# Substitutions in a minibinder against a hemerythrin-like protein

The target is a hemerythrin-like domain-containing protein from Gammaproteobacteria, possibly one domain of a longer chain. Its site consists of two helical segments and the loop joining them.

Target sequence: MPILWRPQLTTGNDQIDQDHKYLFCIFNCIEMALSSPDQVKHIPLFFKQLLAYTDEHFVREEGIQLEIGYSGYLAHKMEHQRILERLQELNDKVQKIAASEQGLSAEILAEGGLDKHILALARSWIVDHVAKMDTGFLPYMKKNPSNFY

Starting minibinder, 75 residues: MKESTRREAERLLRRLKRLYEENKDKMSERLREEFEFAIREIEKILRGEIEPTPKLMRSLRNLVADKARQAEALN

Every structure and binding effect described here comes from computation, with none measured.

At the start, binder helix 2 lay along the target helix bearing L74, K77, M78 and R82, while binder helix 3 reached target E67, Y73 and L74. Each mutant was made from the incumbent, the best design so far, and compared with it. Substitutions always refer to the binder.

## K55L/D66I

In binder helix 3, K55 formed a salt bridge with target E67, and D66 grazed target S71. The pair was disfavored by the calculation and dropped. No reliable binding pose emerged. Both substitutions replaced a charge with a hydrocarbon beside a polar partner, a plausible cost that could not be assigned to either alone.

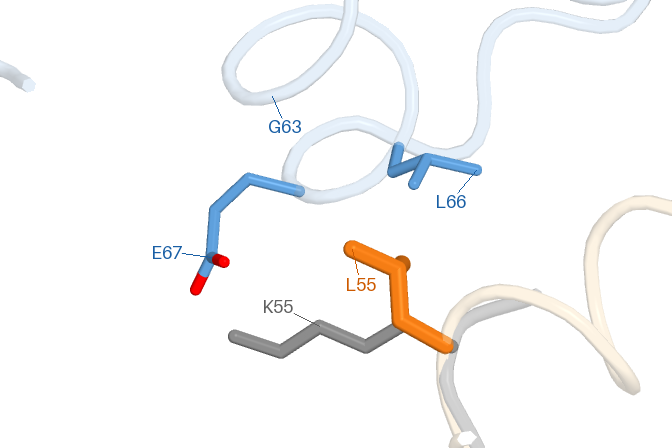
K55L laid onto the incumbent's pose near target L66 and E67, with the old side chain gray, the new one orange and target residues blue. In every panel, a dashed line is a polar contact in that particular model; the text goes by what most predictions agree on, which may be fewer bonds.

## E33L

Binder E33, in helix 2, rested against target M78 and paired with target R82. Leucine here was computed to be unfavorable, and E33 stayed. The complex could not be modelled with confidence. Leucine might suit a methionine neighbor, but perhaps fitted poorly beside the charged arginine.

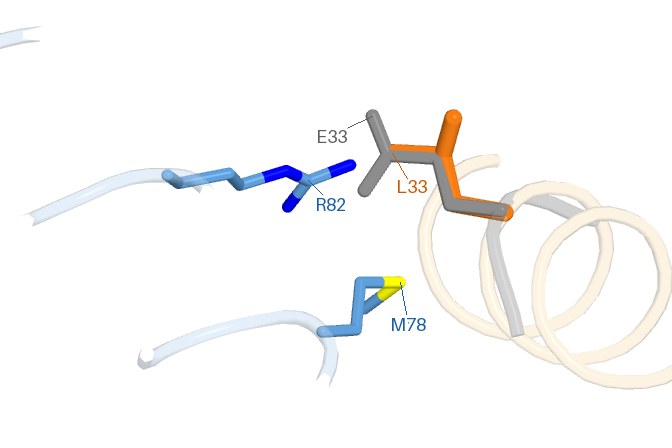
E33L superimposed on the incumbent's pose, with target M78 and R82.

## E34V/K55N/S59Y

Binder E34 lay against target A75, K55 paired with target E67, and S59 in helix 3 brushed target L66, Y70 and Y73. The combination was predicted to be neutral and was not adopted. Binder Y59 leaned on target L66, Y73 and L74, N55 met target L66, and V34 only skimmed the surface. Binder R30 and E33 lost contact with target M78, and R30 its bridge to target E79. New aromatic packing may have offset these losses.

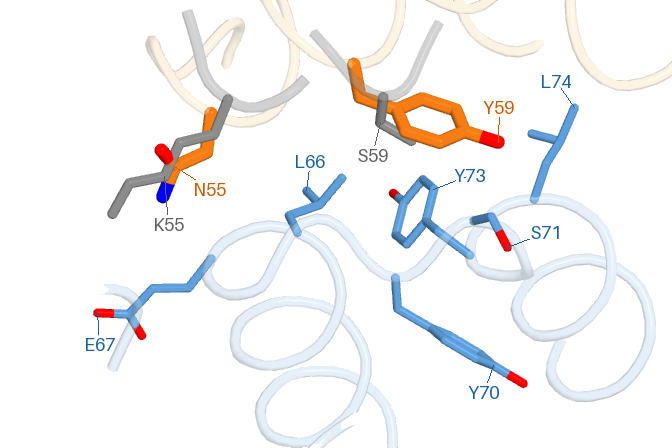
S59Y and K55N with target L66, E67, Y73 and L74.

## S59R

Binder S59 made only light contact with target L66, Y70 and Y73. Arginine brought a large predicted loss and was rejected. No dependable pose was found. Since tyrosine had been accommodated here, bulk alone seemed an unlikely cause; a charge among largely nonpolar neighbors was more plausible.

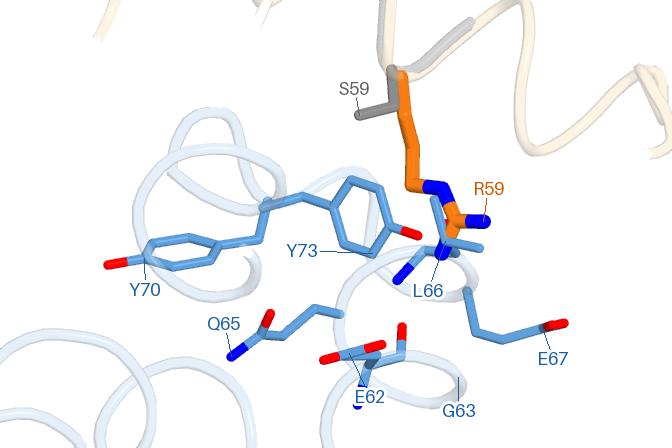
S59R overlaid on the incumbent's pose near target L66, E67, Y70 and Y73.

## E34I/A38G/K55P

Binder E34 touched target A75, A38 in helix 2 grazed target L74, and K55 bridged to target E67. The mutant was predicted to be deleterious and was set aside. Its placement was uncertain. Glycine and proline both tend to destabilize helices, so the binder's own structure may have suffered.

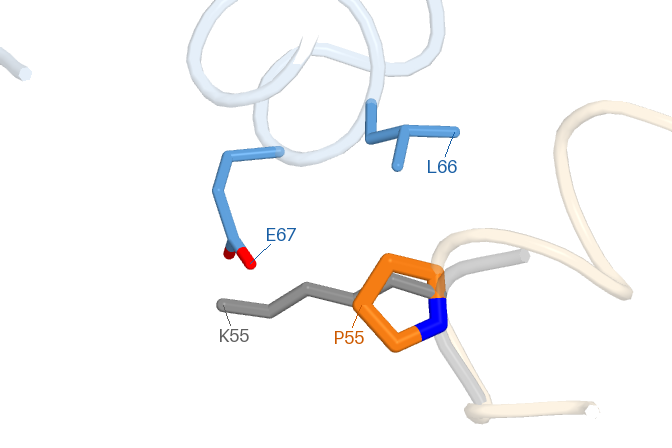
K55P beside target L66 and E67.

## K44R/L56P/R58T

Binder K44, in helix 2, had no stable partner. In helix 3, L56 rested on target Y73 and R58 hydrogen-bonded to the backbone of target E67. The calculation strongly disfavored the set, leaving the incumbent in place. No convincing pose resulted. Proline may have distorted the helix, and threonine was probably too short to replace arginine's bond.

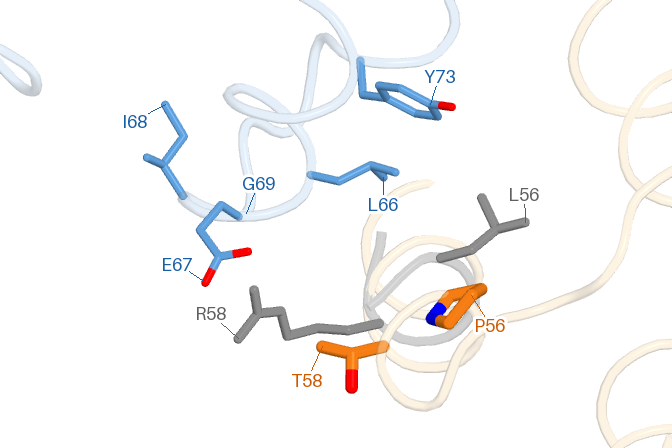
R58T and L56P laid onto the incumbent's pose, with target E67 and Y73.

## E33R/D66F

Binder E33 paired with target R82, while D66 sat at the edge of target S71. The result was a predicted loss, and neither substitution was kept. The binder could not be placed reliably. Reversing the charge opposite target R82 could have caused repulsion, though the phenylalanine may also have contributed.

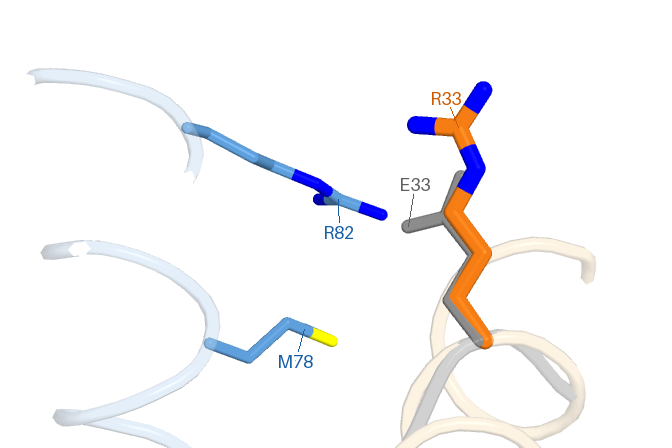
E33R superimposed on the incumbent's pose beside target M78 and R82.

## R30K/S59N

Binder R30, in helix 2, touched target M78 and bridged to target E79, but lay near the like charges of target R82 and K132. Binder S59 brushed target L66, Y70 and Y73. The pair was computed to be unfavorable and discarded. Without a trustworthy pose, why such modest changes mattered remained unclear.

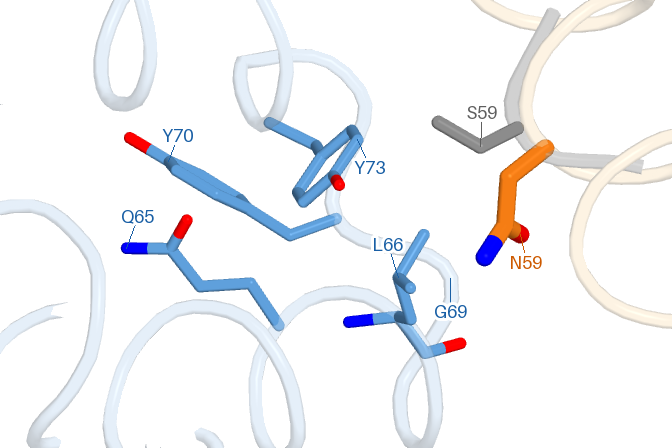
S59N overlaid on the incumbent's pose among target L66, G69, Y70 and Y73.

## E34D/A38K/L63N

Binder E34 met target A75, A38 grazed target L74, and L63 in helix 3 packed against that same leucine. This mutant was predicted to be severely damaging and went no further. It had no well-defined pose. Lysine may have crowded target L74, and aspartate and asparagine favor helices less than the residues they replaced.

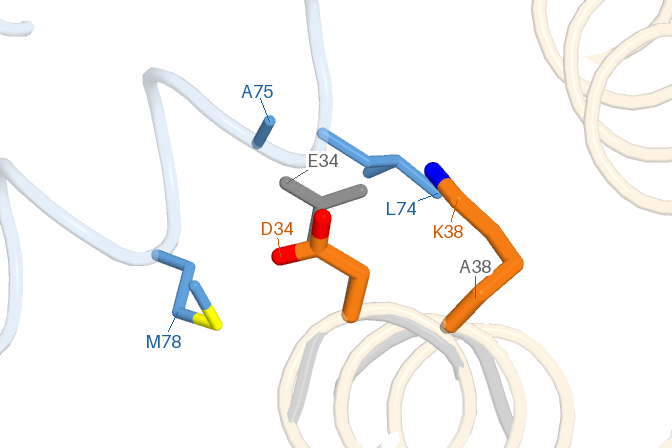
E34D and A38K laid onto the incumbent's pose near target L74, A75 and M78.

## I50V/L56V/R58L

Binder I50, in a loop, made no persistent contact; L56 touched target Y73, and R58 bonded to the backbone of target E67. The calculation disfavored the mutant, so the starting design remained the incumbent. The binding geometry was unresolved. Leucine's side chain cannot donate a hydrogen bond, and valine may have fallen short of the tyrosine.

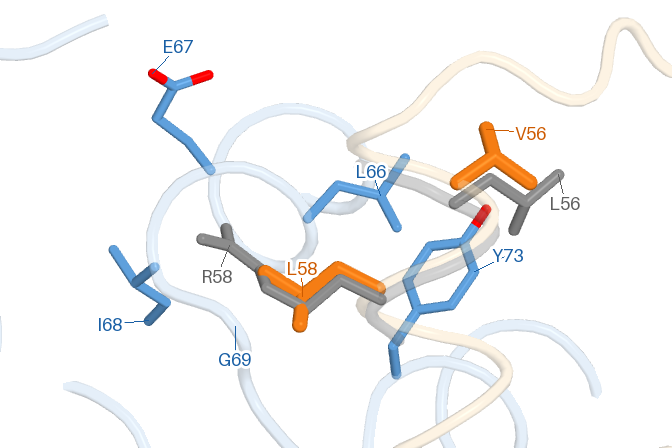
R58L and L56V superimposed on the incumbent's pose, with target E67 and Y73.

## R30V/F37L/L63D

Binder R30 touched target M78 and E79; F37, in helix 2, spanned target L74, K77, M78 and Q81; and L63 lay on target L74. Together the substitutions gave a large predicted gain, and the mutant became the incumbent.

Binder V30 made no steady contact, L37 retained only target L74 and M78, and D63 met target S71. Binder E33 left target M78, and E41 lost its salt bridge to target K77. These mostly diminished contacts did not explain the gain. Aspartate may have suited the polar loop, or valine relieved repulsion from target R82 and K132.

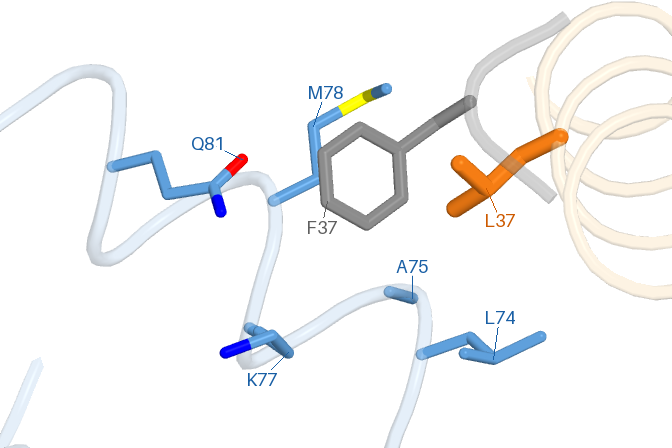
F37L with target L74, K77, M78 and Q81.

## V30R/S59T

Binder V30 had no lasting partner, and S59 lightly touched the target around L66, G69 and Y73. The pair was predicted to be beneficial and was carried forward. Binder T59 packed against those residues, while R30 returned to the vicinity of target R82 and K132. Binder L56 lost target Y73, and D66 lost a hydrogen bond to target S71. Threonine's extra methyl group may have filled a small gap, although its effect was not isolated.

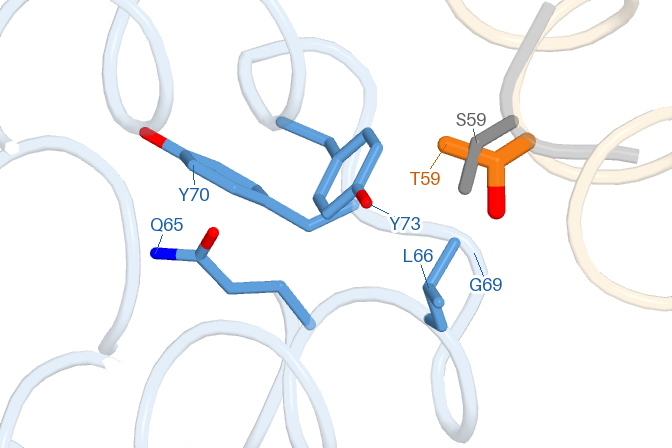
S59T among target L66, G69 and Y73.

## R40F

Binder R40, in helix 2, had no consistent contact with the target. Phenylalanine was predicted to be tolerated, without advantage, and was not retained. It found no partner either, suggesting that this position lay outside the working interface.

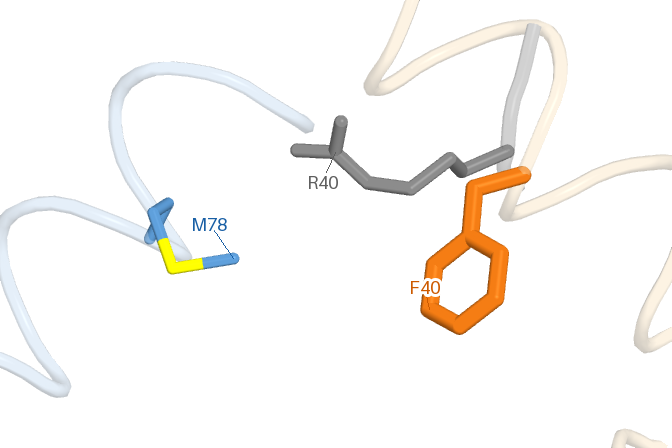
R40F shown with target M78.

## E33D/T59Y/D66F

Binder E33 bridged to target R82, T59 nestled against target L66, G69 and Y73, and D66 touched target S71. The set was computed to be highly unfavorable and was rejected.

Binder D33 and F66 lost their partners, while Y59 additionally reached target L74. Binder L37 gained target A75 and E41 regained its bridge to target K77, but E34 left target A75, L60 left target L74, and R58 lost its backbone bond. This suggested a shifted interface, though tyrosine at binder position 59 had been tolerated in other company.

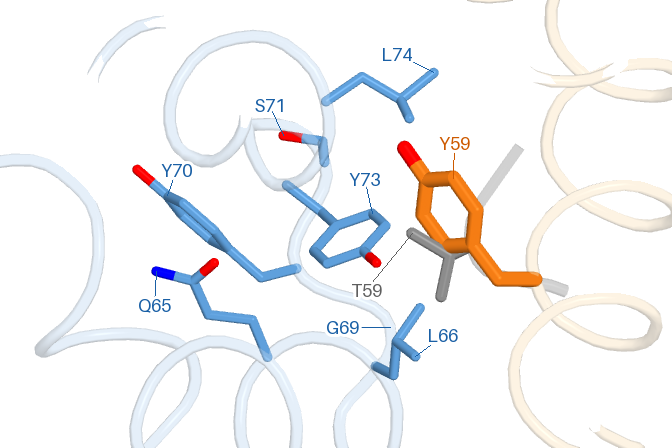
T59Y with target L66, G69, Y73 and L74.

## E41D/L60I/D66E

Binder E41 in helix 2 and L60 in helix 3 both pressed on target L74, and D66 touched target S71. These substitutions produced a large predicted loss, and none was kept. No credible pose remained. Shortening one side chain and moving the branch point of another may have spoiled the fit around target L74, despite preserving their chemistry.

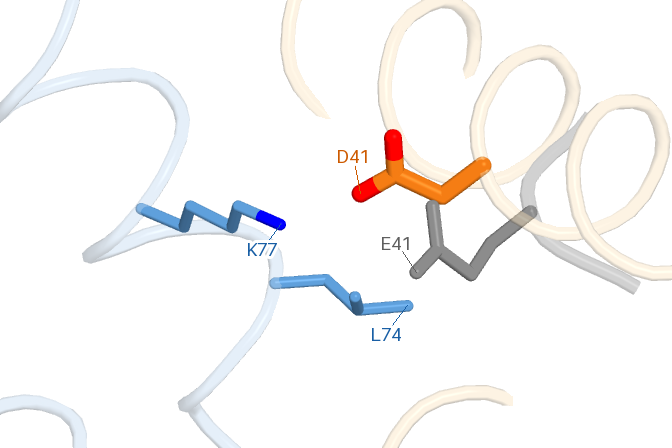
E41D beside target L74 and K77.

## E33S

In this incumbent, binder E33 bridged to target R82 without packing on target M78. Serine was predicted to be neutral, and glutamate was retained. Binder S33 made no steady contact, so the bridge appeared dispensable here. The earlier cost of leucine may therefore have reflected its bulky hydrophobic side chain or the different background.

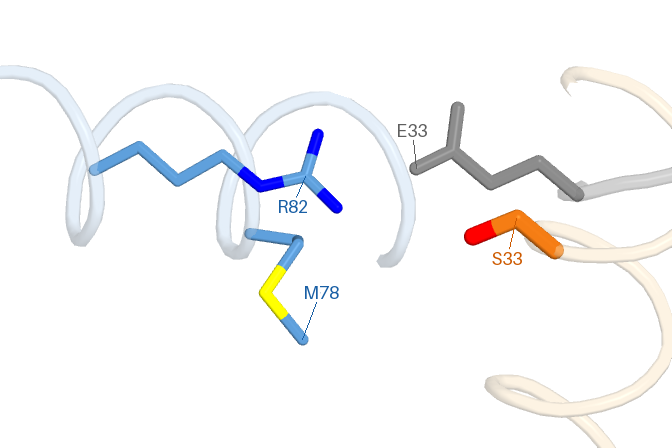
E33S with target M78 and R82.

## L37F

Binder L37 lay against target L74 and M78. Restoring phenylalanine was favored by the calculation, and this mutant became the incumbent. The ring also reached target K77 and Q81. Binder R30 and E33 regained target M78, and E41 again bridged to target K77. The broader side chain probably covered this patch better and helped seat helix 2.

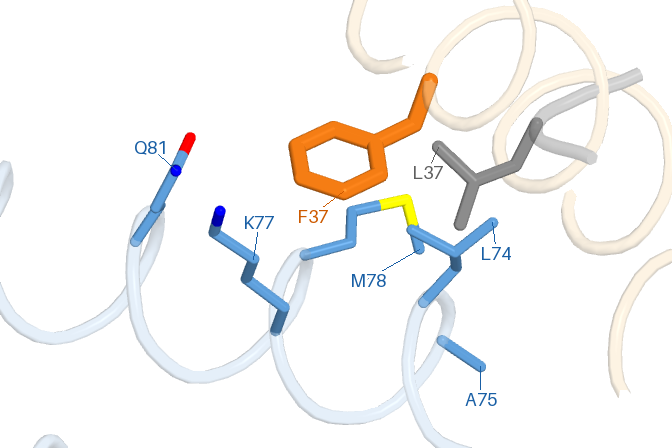
L37F against target L74, K77, M78 and Q81.

## E34Q/R58I/L60V

Binder E34 touched target A75 and M78, R58 bonded to the backbone of target L66 and E67, and L60 rested on target L74. The mutant was predicted to be deleterious and was dropped. Binder Q34 preserved its contacts, whereas I58 and V60 lost theirs, making the helix 3 substitutions the likelier cause.

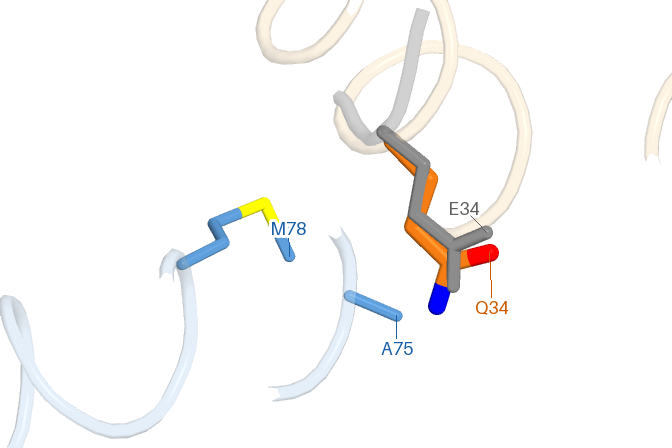
E34Q beside target A75 and M78.

## E41Y

Binder E41 packed against target L74 and K77 and formed a salt bridge with the lysine. Tyrosine was computed to be neutral, so the incumbent stood. Binder Y41 touched the same residues without the bridge, suggesting that packing could substitute for charge pairing here.

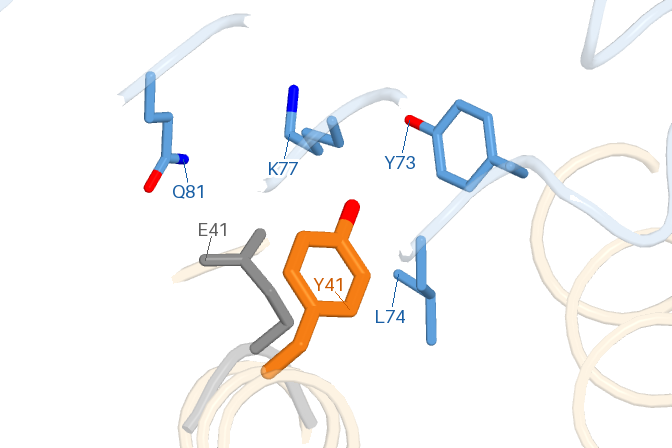
E41Y with target L74 and K77.

## The final design

The best design overall was the L37F mutant: MKESTRREAERLLRRLKRLYEENKDKMSERLREEFEFAIREIEKILRGEIEPTPKLMRTLRNDVADKARQAEALN

It was strongly favored by the calculation over the start, with a confidently modelled interface. Because R30 and F37 had been restored, only S59T and L63D remained, neither of which was tested alone.

Binder T59 hydrogen-bonded to the backbone of target L66, and binder N62 to that of target G69. Binder D63 touched target S71 and L74 and bonded to the backbone of target Y73 and L74. Those residues begin a helix, where exposed amide groups welcome a carboxylate, so helix capping may explain why aspartate suited this position.

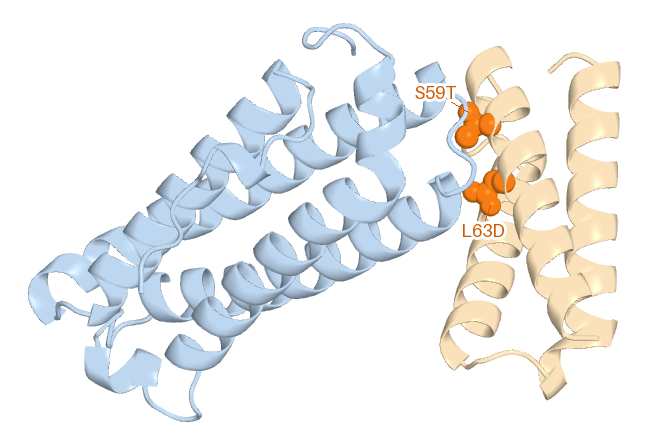
The final complex, target pale blue and binder pale orange, with side chains that differ from the start as orange spheres.

## What this target wants from a binder

The predictions favor nonpolar cover over target L74 and M78, combined with hydrogen bonds to the backbone around the loop. On binder helix 2, phenylalanine at 37 has the most direct support, while position 41 accepts glutamate or tyrosine, both long enough to reach target L74 and K77.

On binder helix 3, the favored arrangement has compact threonine at 59 and aspartate at 63. Arginine at 58 and leucine at 56 and 60 are worth keeping, since every mutant altering them was disfavored, though always alongside other substitutions. Individual salt bridges seem more negotiable, and binder position 40 offered no predicted gain from an aromatic ring.

The calculations argue against arginine at binder position 59 and leucine at 33. More tentatively, they discourage proline or glycine in the contacting helices, positive charge facing target R82 from position 33, and large hydrophobic residues at binder position 66.